# Side-chain requirements of a minibinder against a bacterial AAA-type ATPase domain

The surface covered by the binder consists mainly of β-strands, rich in hydrophobic side chains and bordered by loops that carry several acidic residues. It belongs to a bacterial ATPase AAA-type core domain-containing protein. The 94-residue minibinder pairs its first strand with two target strands, one on either side, and lays its second strand along another. All structures and effects on binding described here are computed with a model rather than measured.

Target sequence: MPNLNSLALSSNVTFFGGGNGLYILDEPEAALSPIKQMAMLTIINELVKKKSQFIIATHSPILMAYPDADIFVIDDDGIMKTPYKKTDNYIITRKFLENPEKMMGYLFE

Starting binder sequence: MSEERRRVVIFARRRRGGGEEEERSREAEAEGESEEARERRRLLEEAARLVAEIRRRRRERGEEGEVAIIPIDKMTVESLKFLIEILKRILEEA

Computed backbone of the complex, before any changes:
Amino acid sequence: MPNLNSLALSSNVTFFGGGNGLYILDEPEAALSPIKQMAMLTIINELVKKKSQFIIATHSPILMAYPDADIFVIDDDGIMKTPYKKTDNYIITRKFLENPEKMMGYLFE
Amino acid sequence: MSEERRRVVIFARRRRGGGEEEERSREAEAEGESEEARERRRLLEEAARLVAEIRRRRRERGEEGEVAIIPIDKMTVESLKFLIEILKRILEEA
Repeated sequence: MPNLNSLALSSNVTFFGGGNGLYILDEPEAALSPIKQMAMLTIINELVKKKSQFIIATHSPILMAYPDADIFVIDDDGIMKTPYKKTDNYIITRKFLENPEKMMGYLFE
Repeated sequence: MSEERRRVVIFARRRRGGGEEEERSREAEAEGESEEARERRRLLEEAARLVAEIRRRRRERGEEGEVAIIPIDKMTVESLKFLIEILKRILEEA
């Protein structure tokens, strides 16, 4: 069963089923709900099983959580390979979601 | 372990303040092609050249899978510059 109804990727994203492809995605999470972003992880994983490679520029802590991905954080000082849980994307999002009201207190003062 | 090197590589940009940040550009007029639109086109052409070279080198190694960049049509000038750095790094690691 091709879990393709690649609906999660139908907005301007095209997959070619040949396997062993190289897909460079620039902020592919734009305009996608969290559920659709998780569906994208499933599609990525299926293509990885077919030997495809993905290079993804993203701010999404959902997409960044792909297992065994190398994450490189780029800033004015250079590029640094960074573990997922040490990225600001993960840390800030996790703290925000654990207590949004507390976070709003900080943000508004 | 993984006899296969990383199949997923993620780049996350972290803004440090300062640097180039005028995205949201001005609004390109209805007709006159703005300076940003011309620069964007030049960057797209550069990206296309880099992708073609990546495809060529992969083909020489027997890797005939697709090379695609998605979605390139909505990238700002700053995102295209970042993409070009990524593409150059891919070629350098080859």

Each candidate is made from, and compared with, the working design, meaning the best design so far.

## 1. Alanine 12 to tyrosine

Binder Ala12, in the first strand, rests against target Met64 and forms backbone hydrogen bonds with target Phe72 and Ile74. With tyrosine here, the candidate is a better predicted binder and becomes the working design. The ring adds contacts with target His59, Val73 and Asn89, and a hydrogen bond to Asn89 appears. Tyrosine probably fills space that a methyl group leaves empty, while offering a hydroxyl to its polar rim.

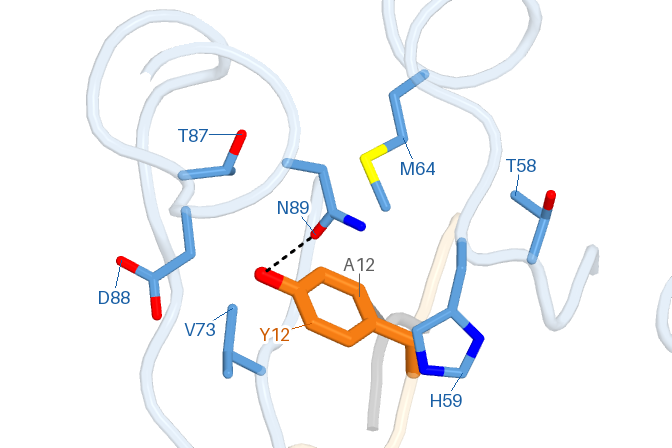
Alanine 12 (gray) to tyrosine (orange), with target residues including His59, Met64, Val73 and Asn89 in blue. The close-ups each come from a single predicted structure, whose polar contacts are dashed; only those that persist from model to model count as bonds in the text.

## 2. Valine 9 to isoleucine

In the same strand, binder Val9 pairs with the backbone of target Phe54 and Ile56 and touches target Phe72. Isoleucine gives a better predicted binder, and the mutation is carried forward. Its partners are unchanged, so the contacts offer no clear explanation; the extra carbon may improve packing while preserving the β-branching that suits a strand.

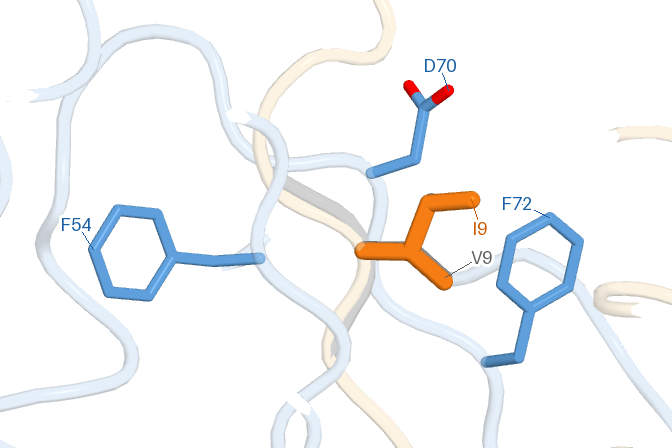
Valine 9 to isoleucine, with target Phe54, Asp70 and Phe72.

## 3. Arginine 13 to aspartate and isoleucine 70 to glycine

Binder Arg13 ends the first strand, contacting target His59 and Ile74 and forming a salt bridge with target Asp76. Binder Ile70, just beyond the second strand, pairs with target Ile24 and leans on target Leu25. The double mutant is a far better predicted binder, and both mutations join the working design.

Asp13 gives up the salt bridge, but binder Arg15 now pairs with target Asp76, and binder Arg16 with target Asp26. Gly70 keeps its backbone bond and loses the side-chain contact. The arginine-rich loop may sit more favorably, or glycine may relieve strain, but neither mutation can be credited alone.

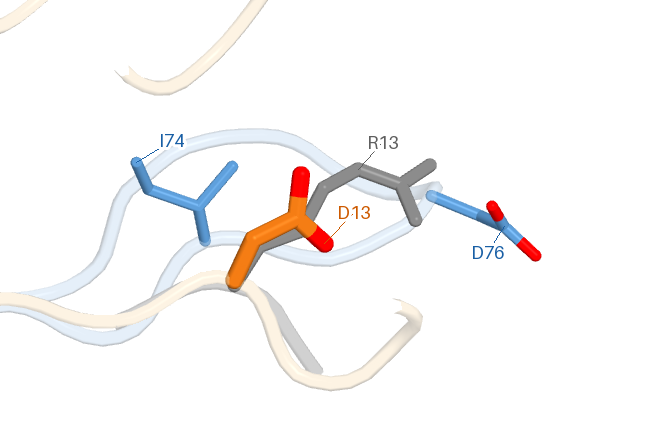
Arginine 13 to aspartate, with target Ile74 and Asp76.

## 4. Alanine 68 to isoleucine

Binder Ala68, in the second strand, bonds to the backbone of target Leu22 and Ile24 and touches target Tyr23. Predicted binding is about the same with isoleucine, so alanine stays. The larger side chain also reaches target Phe16, but the position appears to contribute mainly through its backbone.

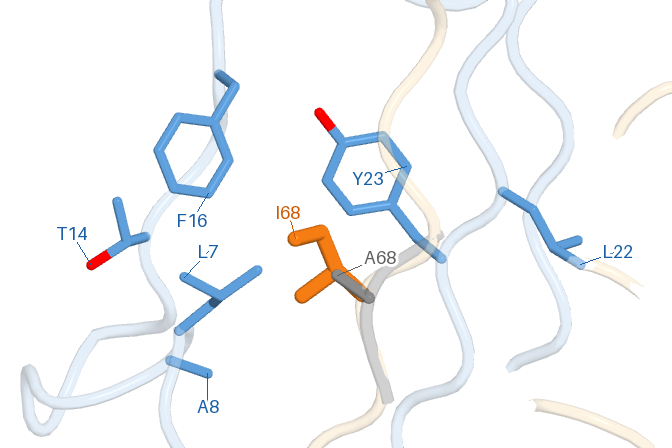
Alanine 68 to isoleucine, near target Phe16, Leu22 and Tyr23.

## 5. Arginine 6 to alanine

In the loop before the first strand, binder Arg6 lies against target Asp68 and Asp70. The alanine candidate is a comparable predicted binder and is not retained. Ala6 still touches target Asp70, and its backbone gains a hydrogen bond to target Gln53. Despite the acidic neighbors, a positive charge seems to add little here.

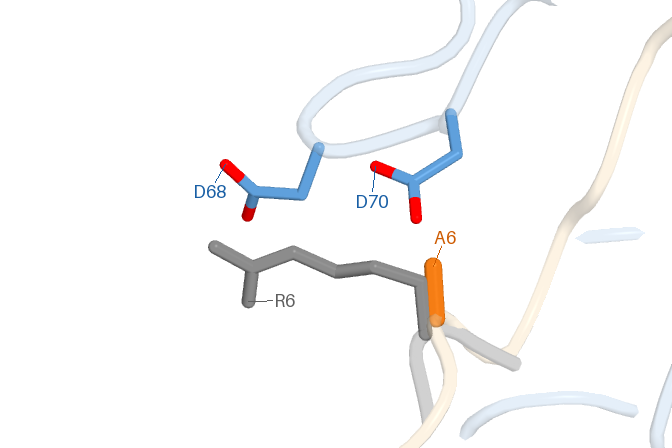
Arginine 6 to alanine, beside target Asp68 and Asp70.

## 6. Tyrosine 12 to glutamate and proline 71 to leucine

Binder Tyr12 sits among target His59, Met64, Val73 and Asn89, while Pro71, in a binder loop, touches target Asn12. Together these mutations make a poorer predicted binder, and both are discarded. Glu12 hydrogen-bonds to target His59 but loses the Val73 contact and the bond to Asn89, and Leu71 only grazes target Asp26. Partial burial of a charge in place of a ring could be responsible, as could the loss of proline's rigidity.

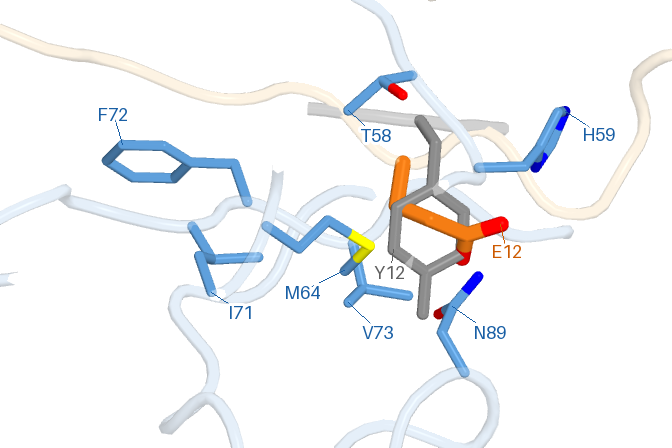
Tyrosine 12 to glutamate, among target His59, Met64, Val73 and Asn89.

## 7. Alanine 68 to glycine

The methyl group of binder Ala68 meets target Tyr23. Removing it yields neither a better nor a poorer predicted binder, and the working design stands. Gly68 loses that contact but keeps both backbone partners, target Leu22 and Ile24, again suggesting that strand pairing matters more here than side-chain size.

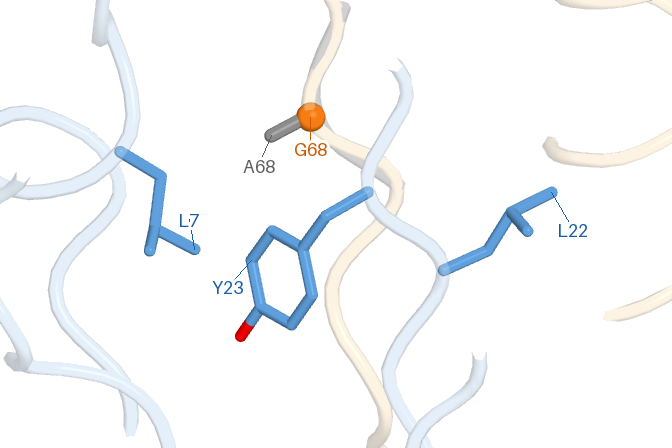
Alanine 68 to glycine, with target Leu7, Leu22 and Tyr23.

## 8. Serine 79 to methionine

Ser79, in the binder's third helix, makes only glancing contact with target Ile74. Methionine leaves predicted binding essentially level and is not adopted. It brushes target Asp26, Ala57 and Ile74 without settling against any of them, so its length probably buries little additional surface.

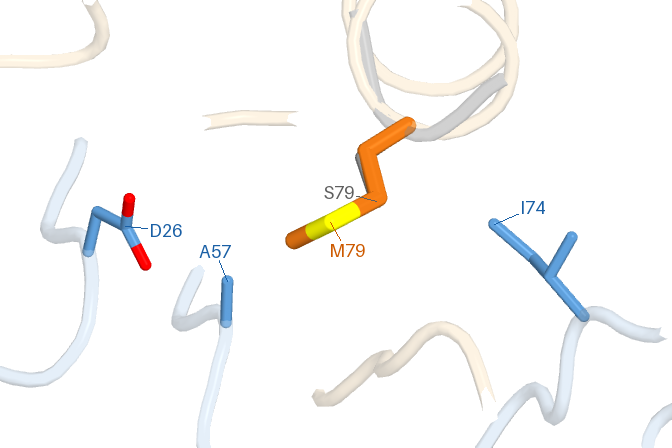
Serine 79 to methionine, with target Asp26, Ala57 and Ile74.

## 9. Phenylalanine 11 to leucine

Binder Phe11, in the first strand, lies against target Ile55, Ile56, Ala57 and Phe72. The leucine candidate is a similar predicted binder, and phenylalanine remains. Leu11 keeps the backbone pairing and the contacts with target Ile55 and Ala57, which suggests that a smaller hydrophobic side chain suffices.

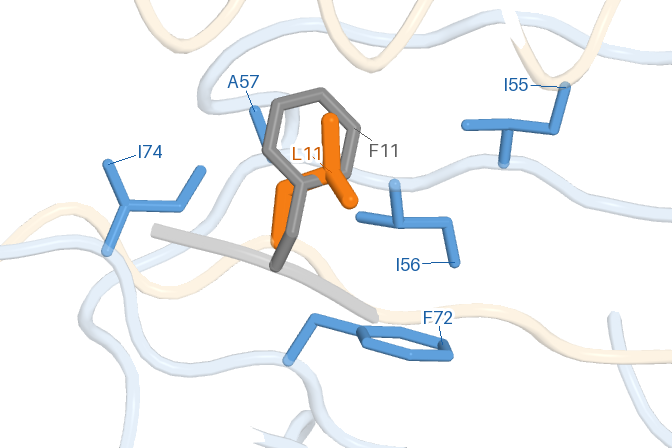
Phenylalanine 11 to leucine, among target Ile55, Ile56, Ala57 and Phe72.

## 10. Arginine 14 to glutamate and glutamate 63 to aspartate

Both positions lie in binder loops: Arg14 forms salt bridges with target Asp75 and Asp88, whereas Glu63 scarcely reaches target Asn20. As a predicted binder, the candidate is on a par with the working design, which is kept. Glu14 puts a like charge near both aspartates but retains its backbone bond to target Ile74, and Asp63 gains a hydrogen bond to target Asn20. Solvent may screen the charges, or the two mutations may offset each other.

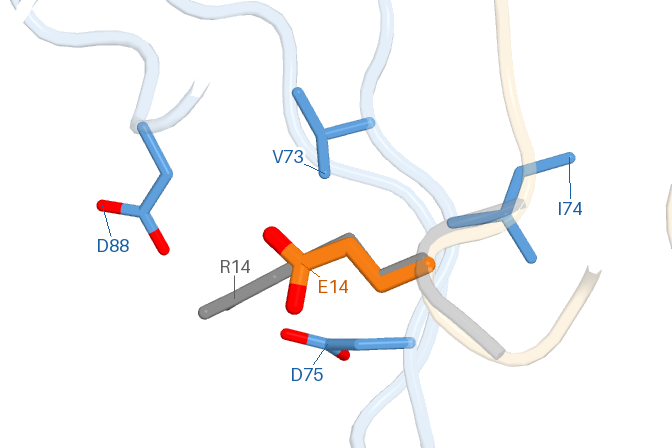
Arginine 14 to glutamate, with target Val73, Ile74, Asp75 and Asp88.

## 11. Isoleucine 72 to lysine

Binder Ile72, in the loop after the second strand, lightly touches target Ile24 and Asp26. Lysine makes a far poorer predicted binder and is rejected. Lys72 retains only a marginal contact with target Asp26, and binder Arg16 loses its salt bridge to that residue. These changes hardly explain so large an effect. Isoleucine may support hydrophobic packing within the binder, where a charge would be costly.

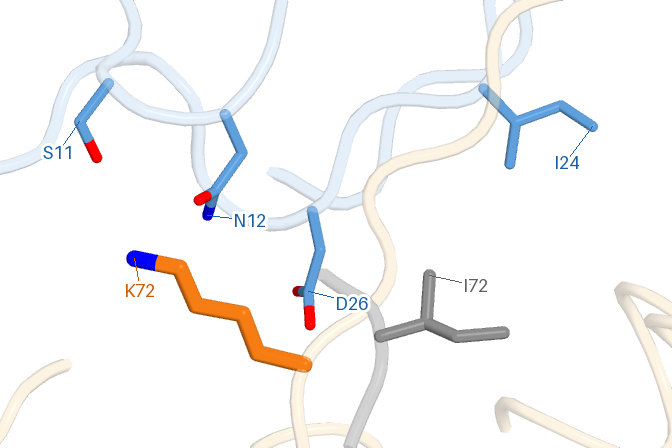
Isoleucine 72 to lysine, near target Ser11, Asn12, Ile24 and Asp26.

## 12. Isoleucine 69 to valine

From the second strand, binder Ile69 rests on target Ile24. Shortening it to valine gives a roughly equivalent predicted binder, so isoleucine is kept. Val69 reaches the same partner, and the missing carbon appears dispensable.

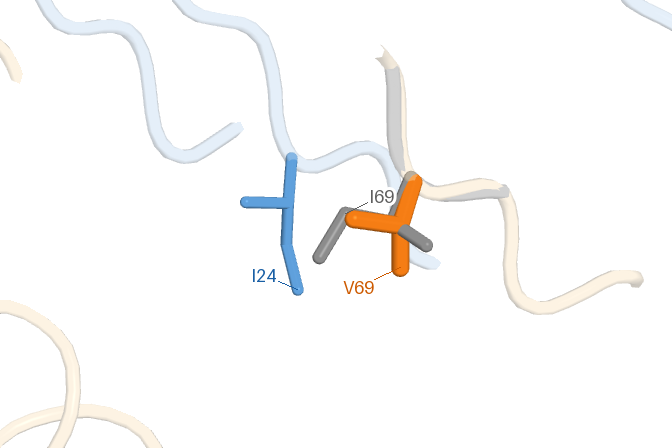
Isoleucine 69 to valine, beside target Ile24.

## 13. Tyrosine 12 to histidine and phenylalanine 82 to tyrosine

Binder Tyr12 occupies the site between target His59, Met64, Val73 and Asn89. Binder Phe82, in the third helix, contacts target Phe72, Ile74 and Ile79. This candidate is a poorer predicted binder and is set aside. His12 keeps tyrosine's partners and adds hydrogen bonds to target Thr58 and His59, whereas Tyr82 retains only target Ile79. A hydroxyl may suit that nonpolar patch badly, although the smaller, more polar ring at position 12 could also contribute.

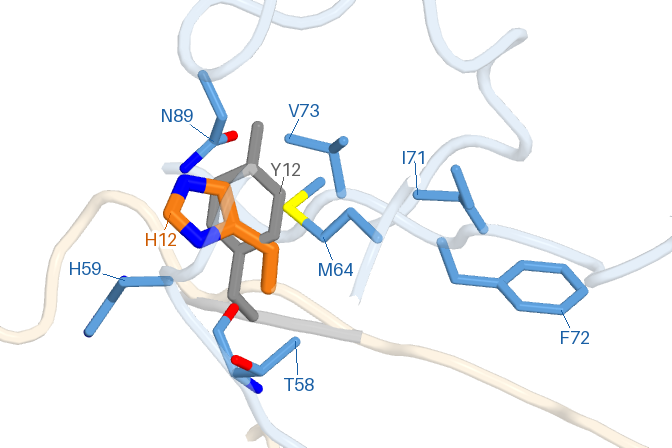
Tyrosine 12 to histidine, among target Thr58, His59, Met64, Val73 and Asn89.

## 14. Isoleucine 69 to methionine

Binder Ile69 presents a branched side chain to target Ile24. With unbranched methionine, predicted binding is much the same, and the working design is unaltered. Met69 preserves the contact, and binder Leu87 now also reaches target Ile24. The position seems to accept hydrophobic side chains of several shapes.

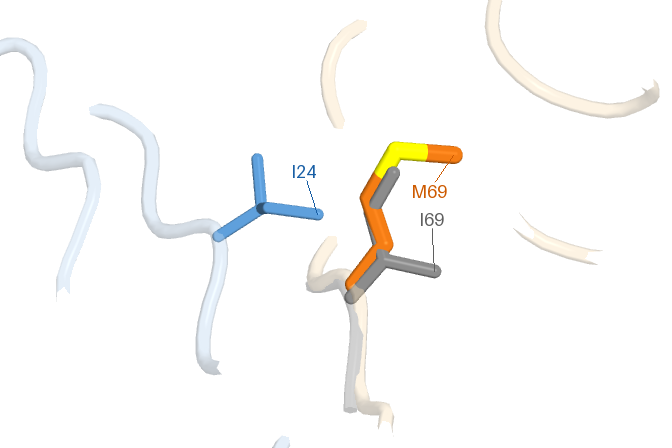
Isoleucine 69 to methionine, beside target Ile24.

## 15. Arginine 16 to lysine

Binder Arg16, in the loop after the first strand, forms salt bridges with target Asp26 and Glu27 and touches target His59. The lysine candidate is about as good a predicted binder, and arginine stays. Lys16 has no persistent target contact, which implies that these salt bridges contribute little and that losing one is unlikely to explain candidate 11.

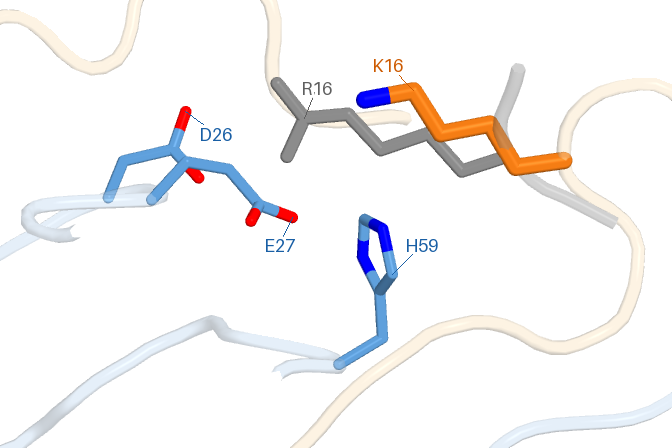
Arginine 16 to lysine, with target Asp26, Glu27 and His59.

## 16. Arginine 6 to proline and isoleucine 69 to valine

Binder Arg6 adjoins target Asp68 and Asp70, and binder Ile69 meets target Ile24. Mutating both has no appreciable effect on predicted binding, and neither change is carried forward. Pro6 still touches target Asp70 and Val69 keeps its partner, consistent with the tolerance each position shows separately.

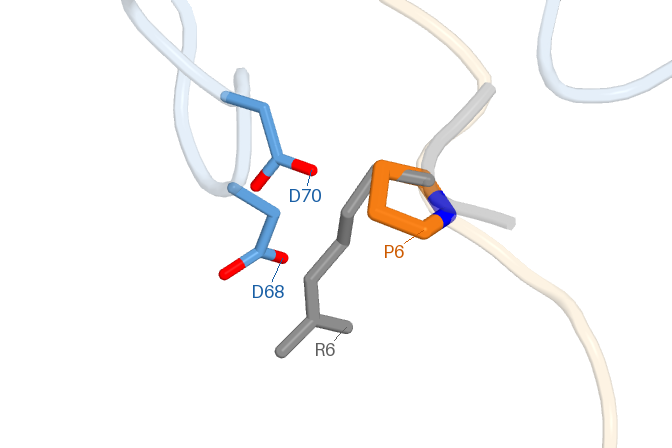
Arginine 6 to proline, beside target Asp68 and Asp70.

## 17. Phenylalanine 82 to arginine

The ring of binder Phe82 covers the nonpolar patch formed by target Phe72, Ile74 and Ile79. The arginine candidate is a far poorer predicted binder and is dropped. Arg82 leaves the patch for salt bridges with target Asp26 and Glu27, while binder Phe11 loses its packing against target Ile56 and Ala57. The new charge pairs apparently cannot repay the lost hydrophobic burial.

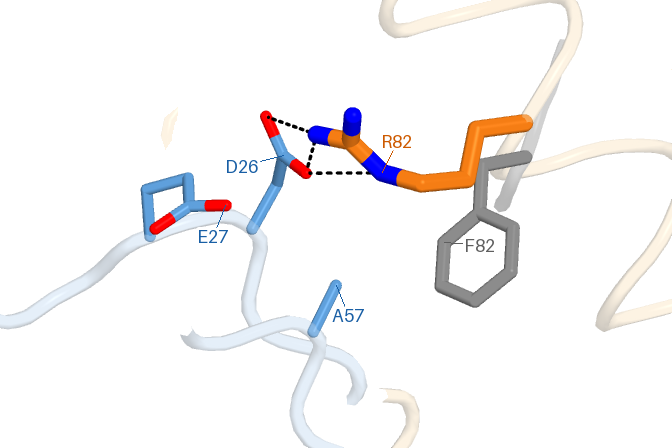
Phenylalanine 82 to arginine, with the previous binder superposed on the new pose, near target Asp26, Glu27 and Ala57.

## The final design

The best design overall is candidate 3, which carries valine 9 to isoleucine, alanine 12 to tyrosine, arginine 13 to aspartate and isoleucine 70 to glycine. It is a far better predicted binder than the starting design, and its interface is modelled with confidence.

Final binder sequence: MSEERRRVIIFYDRRRGGGEEEERSREAEAEGESEEARERRRLLEEAARLVAEIRRRRRERGEEGEVAIGPIDKMTVESLKFLIEILKRILEEA

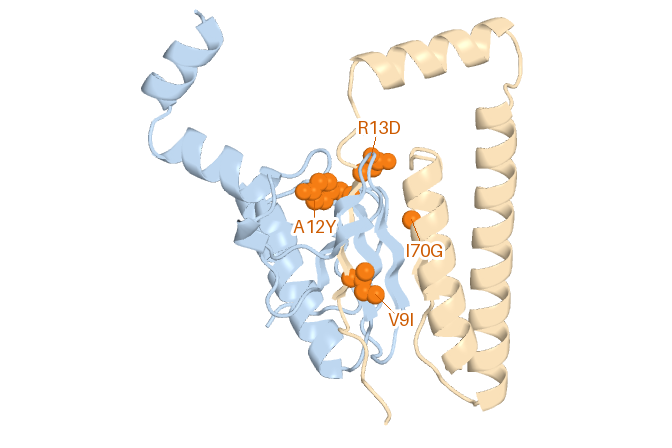
The final complex, with the target in pale blue, the binder in pale orange and the side chains that differ from the start as orange spheres.

## What the target asks of a binder

The predictions favor backbone pairing along binder residues 7 to 14 and 66 to 70, reinforced by well-placed nonpolar side chains. On the binder, they prefer isoleucine to valine at position 9, tyrosine at 12 against target His59, Met64, Val73 and Asn89, and phenylalanine at 82 against target Phe72, Ile74 and Ile79. Binder Asp13 and Gly70 are favored as a pair, and binder Ile72 is worth preserving despite its slight contact with the target.

Other binder positions allow more freedom. Position 11 accepts phenylalanine or leucine, 69 accepts isoleucine, valine or methionine, and 68 accepts glycine, alanine or isoleucine. The arginines at 6 and 16 appear replaceable. The predictions chiefly disfavor a positive charge in place of the hydrophobic residues at 72 and 82, even where, as at 82, it creates new salt bridges. Replacing Tyr12 with glutamate or histidine also warrants caution, although that evidence comes only from double mutants.